The target is a glutathione S-transferase from Rosales.

Target sequence: MANPSFVDCATKVWTTKGDEHEAAKKGFLESIKLLVGELGDKPFFGGGTLGFVDVSLVSFYSWLSGCEKFGNFSVEEESPDFIAWAKRCLQKESVSRSLPDQDKVYDFVVQLRKLKGLE

Starting binder sequence: SEEEKLEAHLEFLEEMFEEVKPVVAVRTPETRERAIRVGRRVKRKAKRIGDENVVNLIELIIELLEAA

Modelled complex:
């Protein structure tokens, strides 16, 4: 009944290859679809206003570019409502100012892939 | 170092995601208290390495948990 870990699937998108990589990509995108389904018609997981679930989940936003690059997919194309939700959360300055720089996260992912022999 | 902070950010995501994912979302006082305890632990680790981003995110999460 428990869903695959969103973070576990995401990290495997950029740390594995072959069948394991394809399964991780599928699991990541399915996890996002489940989250969008749980969000439903609400603007936030907290309901009408930003809640703790929103902050915890949107903290992953800076890591999406690495997943998209190495998984060769677009989250906006696959689940546009997830990106719309993330942008609503990022309108809160307390959230957007606290996320790591997306370019630095991407460079870190590239370095990790080199250490694992994938580059 | 920046690499150390990004590793800590990923660790923060892993620990907090389990507490807040929709299937196991905080639904009782007991699970709320557990989420706050995990948040405090992650905050202490982030403070130790100087990761202001994770500290700020955790403070916001705990504030929202306590207000809920």
């Amino acid at each position: 009944m428990a869903n695959p870990s969103f973070v576990d699937c995401a990290t495997k998108v950029w740390t594995t290859k072959g069948d394991e990589h394809e399964a991780a990509k599928k699991g990541f995108l399915e996890s996002i679809k489940l989250l969008v389904g749980e969000l439903g018609d609400k603007p936030f997981f907290g309901g009408g206003t930003l809640g703790f679930v929103d902050v915890s989940l949107v903290s992953f936003y800076s890591w999406l570019s690495g997943c998209e690059k190495f998984g060769n997919f677009s989250v906006e194309e696959e689940s546009p409502d997830f990106i719309a939700w993330a942008k609503r959360c990022l309108q809160k300055e307390s959230v957007s100012r606290s996320l790591p720089d997306q370019d630095k996260v991407y460079d870190f992912v590239v370095q990790l892939r080199k250490l694992k022999g994938l580059e | 170092s920046e690499e150390e902070k990004l590793e800590a950010h990923l660790e923060f995501l892993e620990e907090m995601f389990e507490e807040v994912k929709p299937v196991v979302a905080v639904r009782t006082p007991e699970t709320r208290e557990r989420a706050i305890r995990v948040g405090r632990r992650v905050k202490r680790k982030a403070k130790r390495i100087g990761d202001e981003n994770v500290v700020n995110l955790i403070e916001l999460i705990i504030e929202l948990l306590e207000a809920a």

Every structure and binding outcome here comes from a model's prediction, and none has been measured in an experiment.

## Positions 2 and 12

What does E2F/F12E, in the binder's first helix, do to the starting design? It is predicted to bind far worse. Binder E2 originally lies against target K104, and binder F12 against target S59, but the mutant cannot be placed on the target with confidence. Removing an acid beside a lysine could be costly, as could replacing an interface ring with a charge. The starting design remains the incumbent.

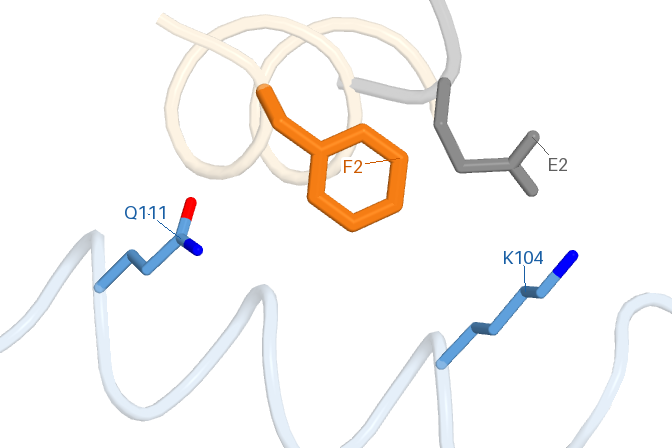
E2F near target K104 and Q111, with the mutant laid onto the earlier pose; in close-ups, old side chains are gray, new ones orange and target residues blue. Each close-up shows one of several predicted models, with close polar atoms joined by dashes; some don't hold up in repeat predictions, and the text doesn't count them.

## Positions 2 and 20

How about E2D/V20S, which puts a shorter acid and a small polar residue in the first helix? The result is a predicted loss. Binder D2 forms a salt bridge with target K104, but S20 gives up the valine's contacts with target F52, V53 and S56. Binder I61 picks up F52, while F12 loses target S59. The missing hydrophobic packing at position 20 is the likelier cause, and neither edit is kept.

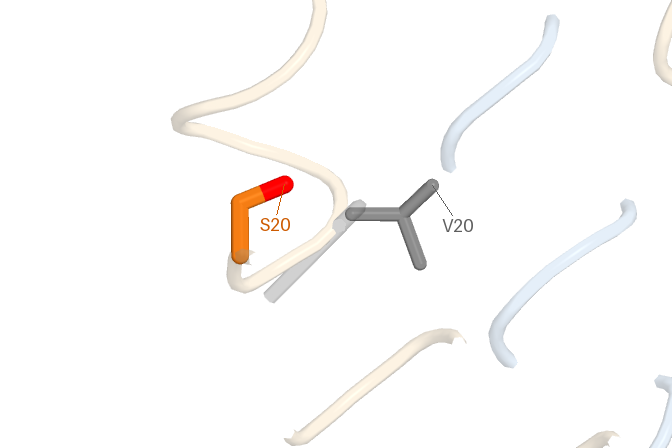
V20S, with the old binder laid onto the new pose and no target residue near enough to draw.

## Positions 14 and 17

Does E14M/F17V make a difference? Predicted binding is about the same. Binder M14 still touches target V7, without the glutamate's unfavorable closeness to target D8, although binder E18 now approaches that acid instead. V17 reaches the same target residues as the phenylalanine: F6, V7 and L57. One repulsion may simply have replaced another. The incumbent stays.

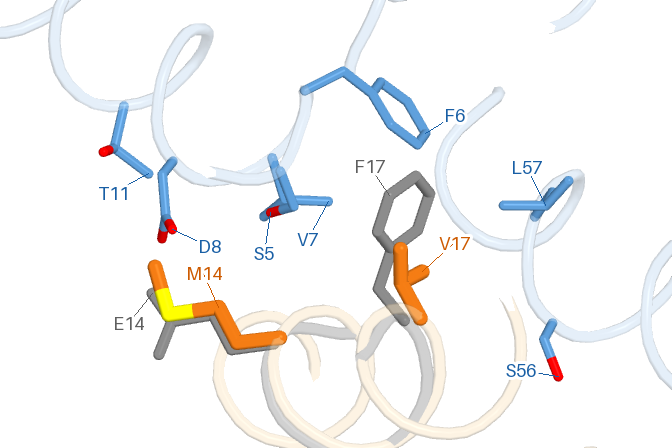
F17V and E14M with target S5, F6, V7, D8, T11, S56 and L57.

## Positions 13 and 61

What happens with L13H/I61V, spanning the first and third helices? This mutant is predicted to bind worse, and its placement is uncertain. In the incumbent, binder L13 nestles among target V7, S59, F60 and W63, while I61 covers target V55 and S56. A polar histidine may suit that largely hydrophobic pocket poorly, and valine offers less surface than isoleucine. Both edits are dropped.

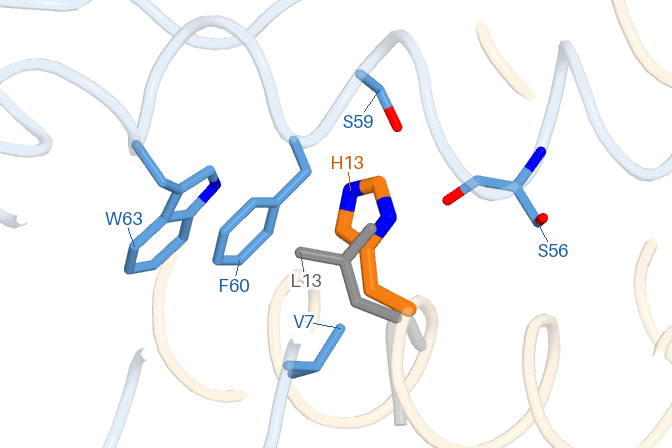
L13H among target V7, S56, S59, F60 and W63.

## Positions 17 and 26

How does F17V fare alongside a loop edit, as F17V/V26R? The prediction is essentially unchanged. Binder V17 again meets target F6, V7 and L57, and position 26 has no lasting contact with the target as either residue. Binder E18 gains a hydrogen bond to target S5. The aromatic ring at 17 appears dispensable, but the incumbent holds.

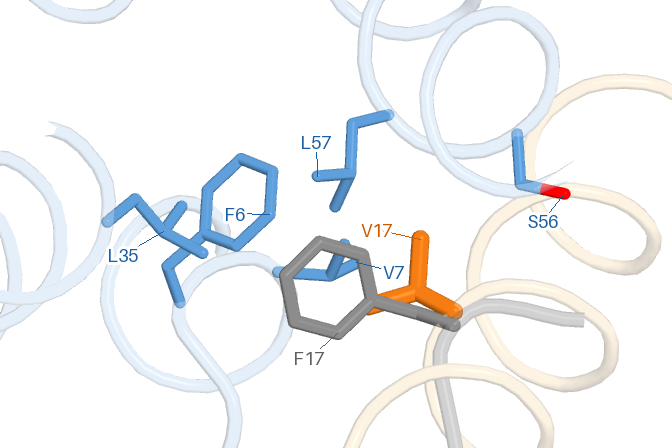
F17V with target F6, V7, L35, S56 and L57.

## Positions 9 and 10

What comes of H9L/L10M, at neighbors in the first helix? The pair is predicted to diminish binding. The incumbent's H9 touches target S59, W63 and P100 and hydrogen-bonds to W63, while its L10 rests on target W14 and W63. Leucine cannot make that hydrogen bond, and methionine is more flexible than the leucine it replaces. With no reliable pose for the mutant, these remain guesses, and the edits are set aside.

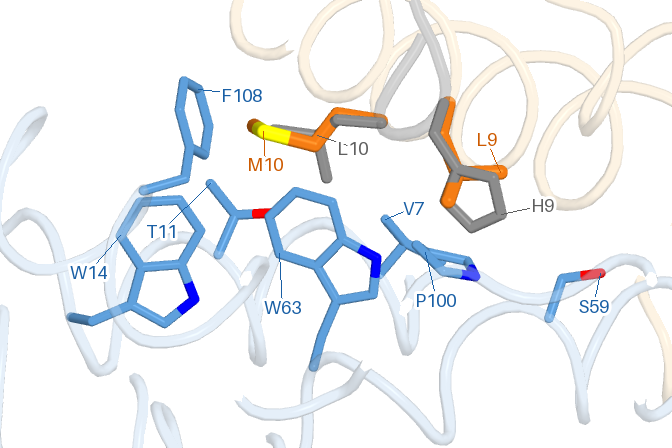
L10M and H9L with target V7, T11, W14, S59, W63, P100 and F108.

## Positions 2 and 65

What about E2K/L65Y, at opposite ends of the binder? It brings a large predicted loss, and the model settles on no trustworthy arrangement. Binder K2 would put a positive charge beside target K104. On the third helix, tyrosine may be too bulky or polar where binder L65 meets target F52. Either could contribute, and neither is kept.

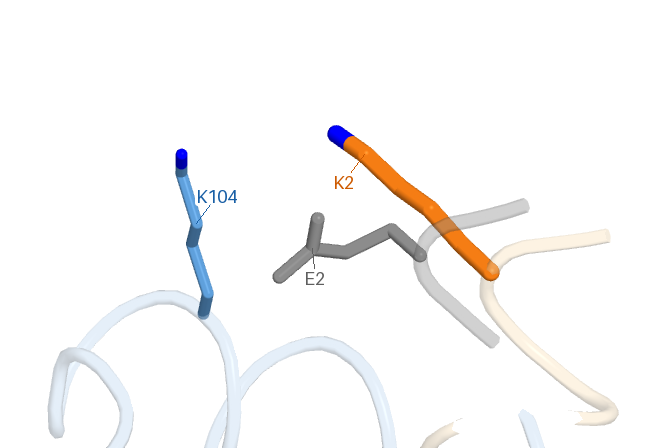
E2K beside target K104.

## Positions 13 and 17

How does the first helix respond to L13P/F17W? The mutant is predicted to bind far worse, with no dependable pose. Proline lacks the backbone NH that a helix needs, so it probably distorts the binder just where L13 fills the pocket by target F60 and W63. Tryptophan at 17 could also crowd target F6, V7 and L57. The incumbent is unchanged.

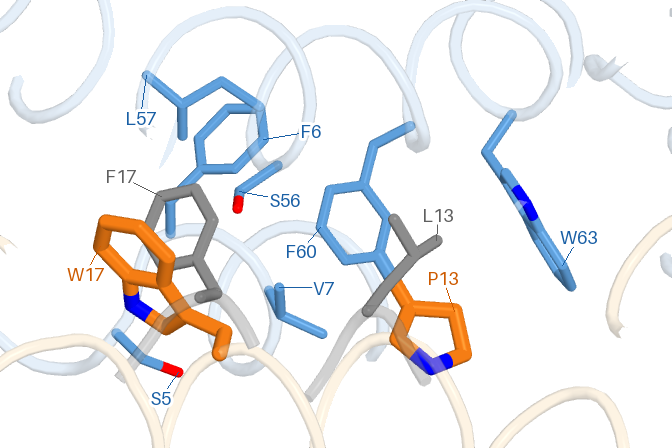
F17W and L13P with target S5, F6, V7, S56, L57, F60 and W63.

## Positions 14 and 54

What does E14Y/V54M do? It is predicted to boost binding. Binder E14 touched target V7 but sat close to the like-charged D8. Y14 removes that repulsion, lies against target V7, D8 and T11, and hydrogen-bonds to D8 and T11. Elsewhere, binder F12 loses target S59 and binder L57 loses target L99.

Position 54, in the third helix, does not consistently touch the target before or after. Tyrosine therefore seems the likelier contributor, though an indirect effect of M54 is possible. Both edits go into the new incumbent.

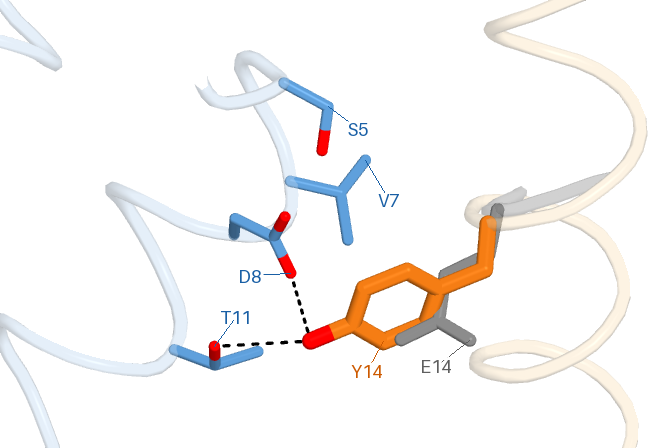
E14Y with target S5, V7, D8 and T11.

## Positions 13 and 14

What if the tyrosine moves one place along, with L13Y/Y14E? Binding is predicted to be worse. Binder Y13 keeps the leucine's neighbors and adds hydrogen bonds to target W63 and the backbone of S59. However, binder H9 loses its hold on W63, and E14 only grazes target V7, abandoning D8 and T11. The new bonds apparently do not repay these losses, so L13 and Y14 stay.

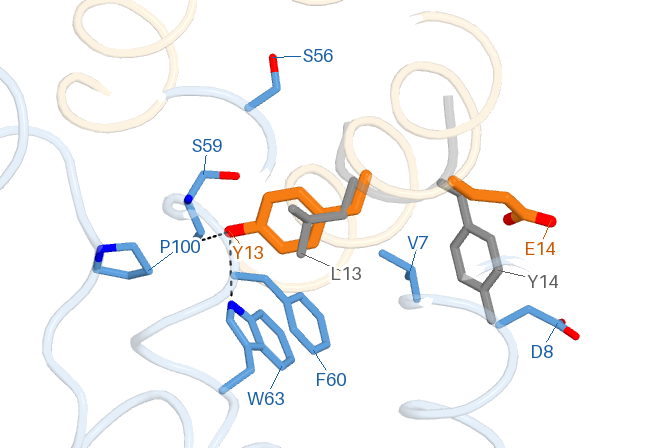
L13Y and Y14E with target V7, D8, S56, S59, F60, W63 and P100.

## Positions 2 and 14

How does E2R/Y14V compare with the incumbent? It gives a predicted loss. Binder E2 has a salt bridge to target K104 in the incumbent, whereas R2 sets like charges side by side. V14 hardly reaches target V7 and has no hydroxyl for D8 or T11, and binder E18 moves near D8. Both edits plausibly hurt, and both are discarded.

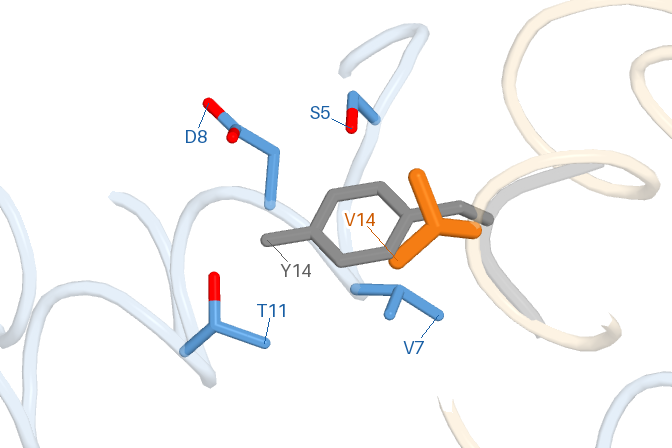
Y14V with target S5, V7, D8 and T11.

## Positions 17 and 23

Where does F17E/V23T lead? This mutant is predicted to bind better. Binder E17 gives up target L57 but stays against F6 and V7, and hydrogen-bonds to their backbone and to target S5. These residues lie at the start of a target helix, where free backbone NH groups can welcome a carboxylate. That may offer something neither phenylalanine nor valine could.

Binder T23, in a loop, makes no persistent target contact, so its share is unclear. The pair joins the incumbent.

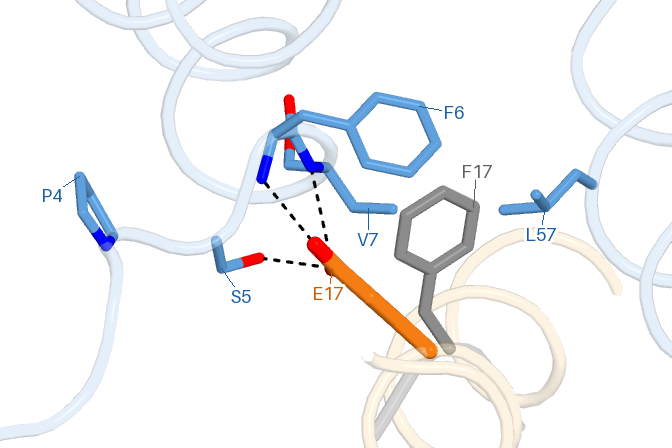
F17E with target P4, S5, F6, V7 and L57.

## Positions 14 and 61

What is the effect of Y14N/I61W? It is predicted to diminish binding. Binder W61 touches target F52 and V55, as the isoleucine did, and hydrogen-bonds to target S56 and the F52 backbone. N14, though, only brushes target V7 and D8 and loses the tyrosine's hydrogen bonds. The shorter reach at 14 may outweigh anything tryptophan adds. Neither edit carries forward.

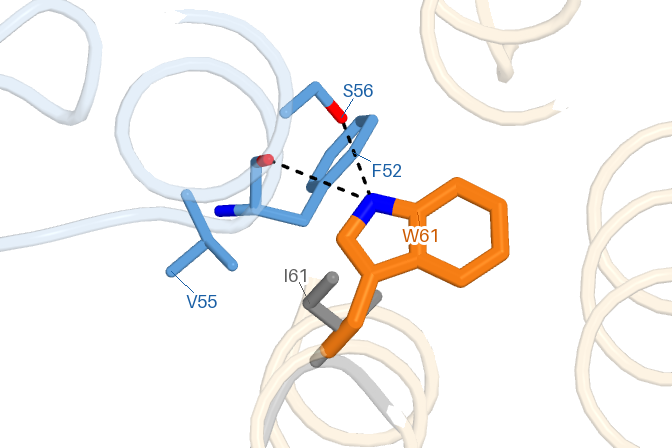
I61W with target F52, V55 and S56.

## Positions 53 and 60

What do the conservative third-helix edits N53Q/L60I change? They produce a predicted gain. Binder Q53 still touches target S98, and its longer side chain hydrogen-bonds to the backbone of target R97 and L99. I60 retains target V55 and S94 and adds V95. Binder E2 also regains its salt bridge to target K104. Extra reach and a closer hydrophobic fit could both help, and the two edits enter the incumbent together.

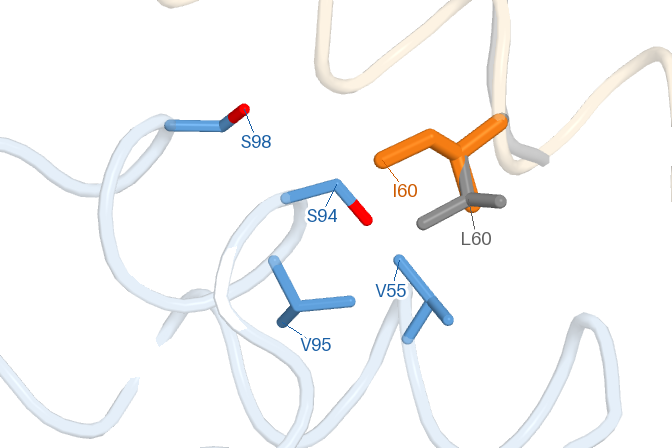
L60I with target V55, S94, V95 and S98.

## Positions 9 and 10 again

How does H9K/L10Y perform? It is predicted to bind far worse. Binder K9 keeps target P100 but loses S59 and W63. Y10 preserves the leucine's contacts and hydrogen-bonds to target T11, while binder Y14 loses its packing against T11 and E2 separates from target K104. Lysine probably makes a poor substitute for a compact ring beside W63, though Y10 may share the blame. The incumbent stands.

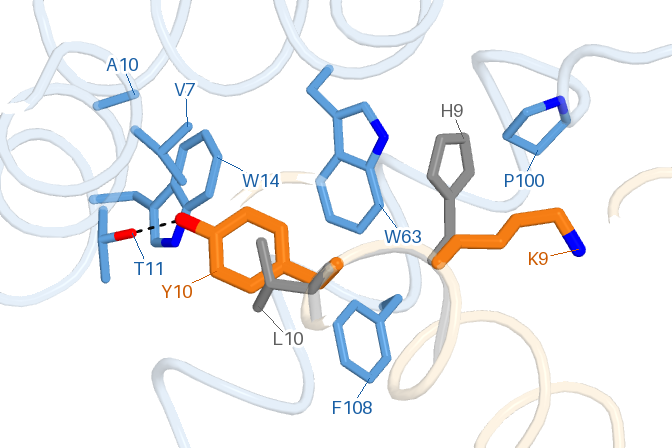
L10Y and H9K with target V7, A10, T11, W14, W63, P100 and F108.

## Positions 9 and 17

And what of H9K/E17F? The predicted loss is large. Binder K9 again touches only target P100, and E2 again parts from target K104. F17 recovers target L57 but forfeits the glutamate's hydrogen bonds at the helix start. The repeated pattern casts suspicion on K9, although it never appears alone. Both edits are rejected.

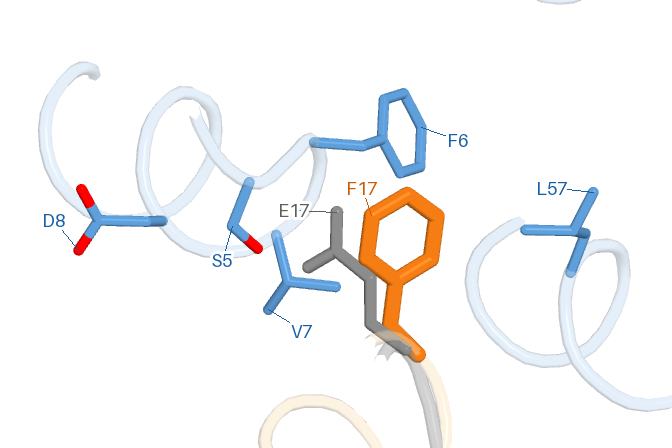
E17F with target S5, F6, V7, D8 and L57.

## What this target wants

The best design overall carries E14Y/F17E/V23T/N53Q/V54M/L60I. It is predicted to bind far better than the starting design, and its modelled interface is confident.

Final binder sequence: SEEEKLEAHLEFLYEMEEEVKPTVAVRTPETRERAIRVGRRVKRKAKRIGDEQMVNLIEIIIELLEAA

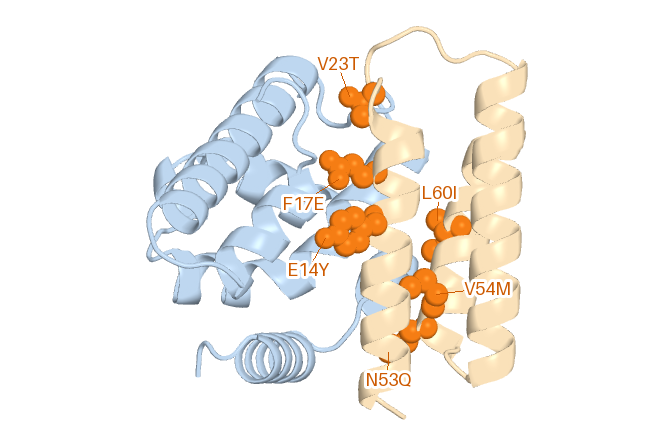
The final complex, with the target pale blue, the binder pale orange and side chains that differ from the start as orange spheres.

Since the edits came in pairs, individual preferences are inferences. On the binder's first helix, the predictions favor a hydrophobic core of L6, L10 and L13 around target W63, with H9 alongside and V20 against target F52 and V53. Around that core they favor an acid at 2 for target K104, a tyrosine at 14 that reaches target D8 and T11, and a glutamate at 17 to cap the target helix.

On the binder's third helix, they favor Q53 reaching the backbone of target R97 and L99, and aliphatic side chains at 57, 60, 61, 64 and 65 across the surface around target F52, V55 and V95.

The predictions argue against positive charge at binder positions 2 and 9, proline or polar residues at 13, short side chains at 14 and serine at 20. They also disfavor the mutants that gain hydrogen bonds while giving up established packing.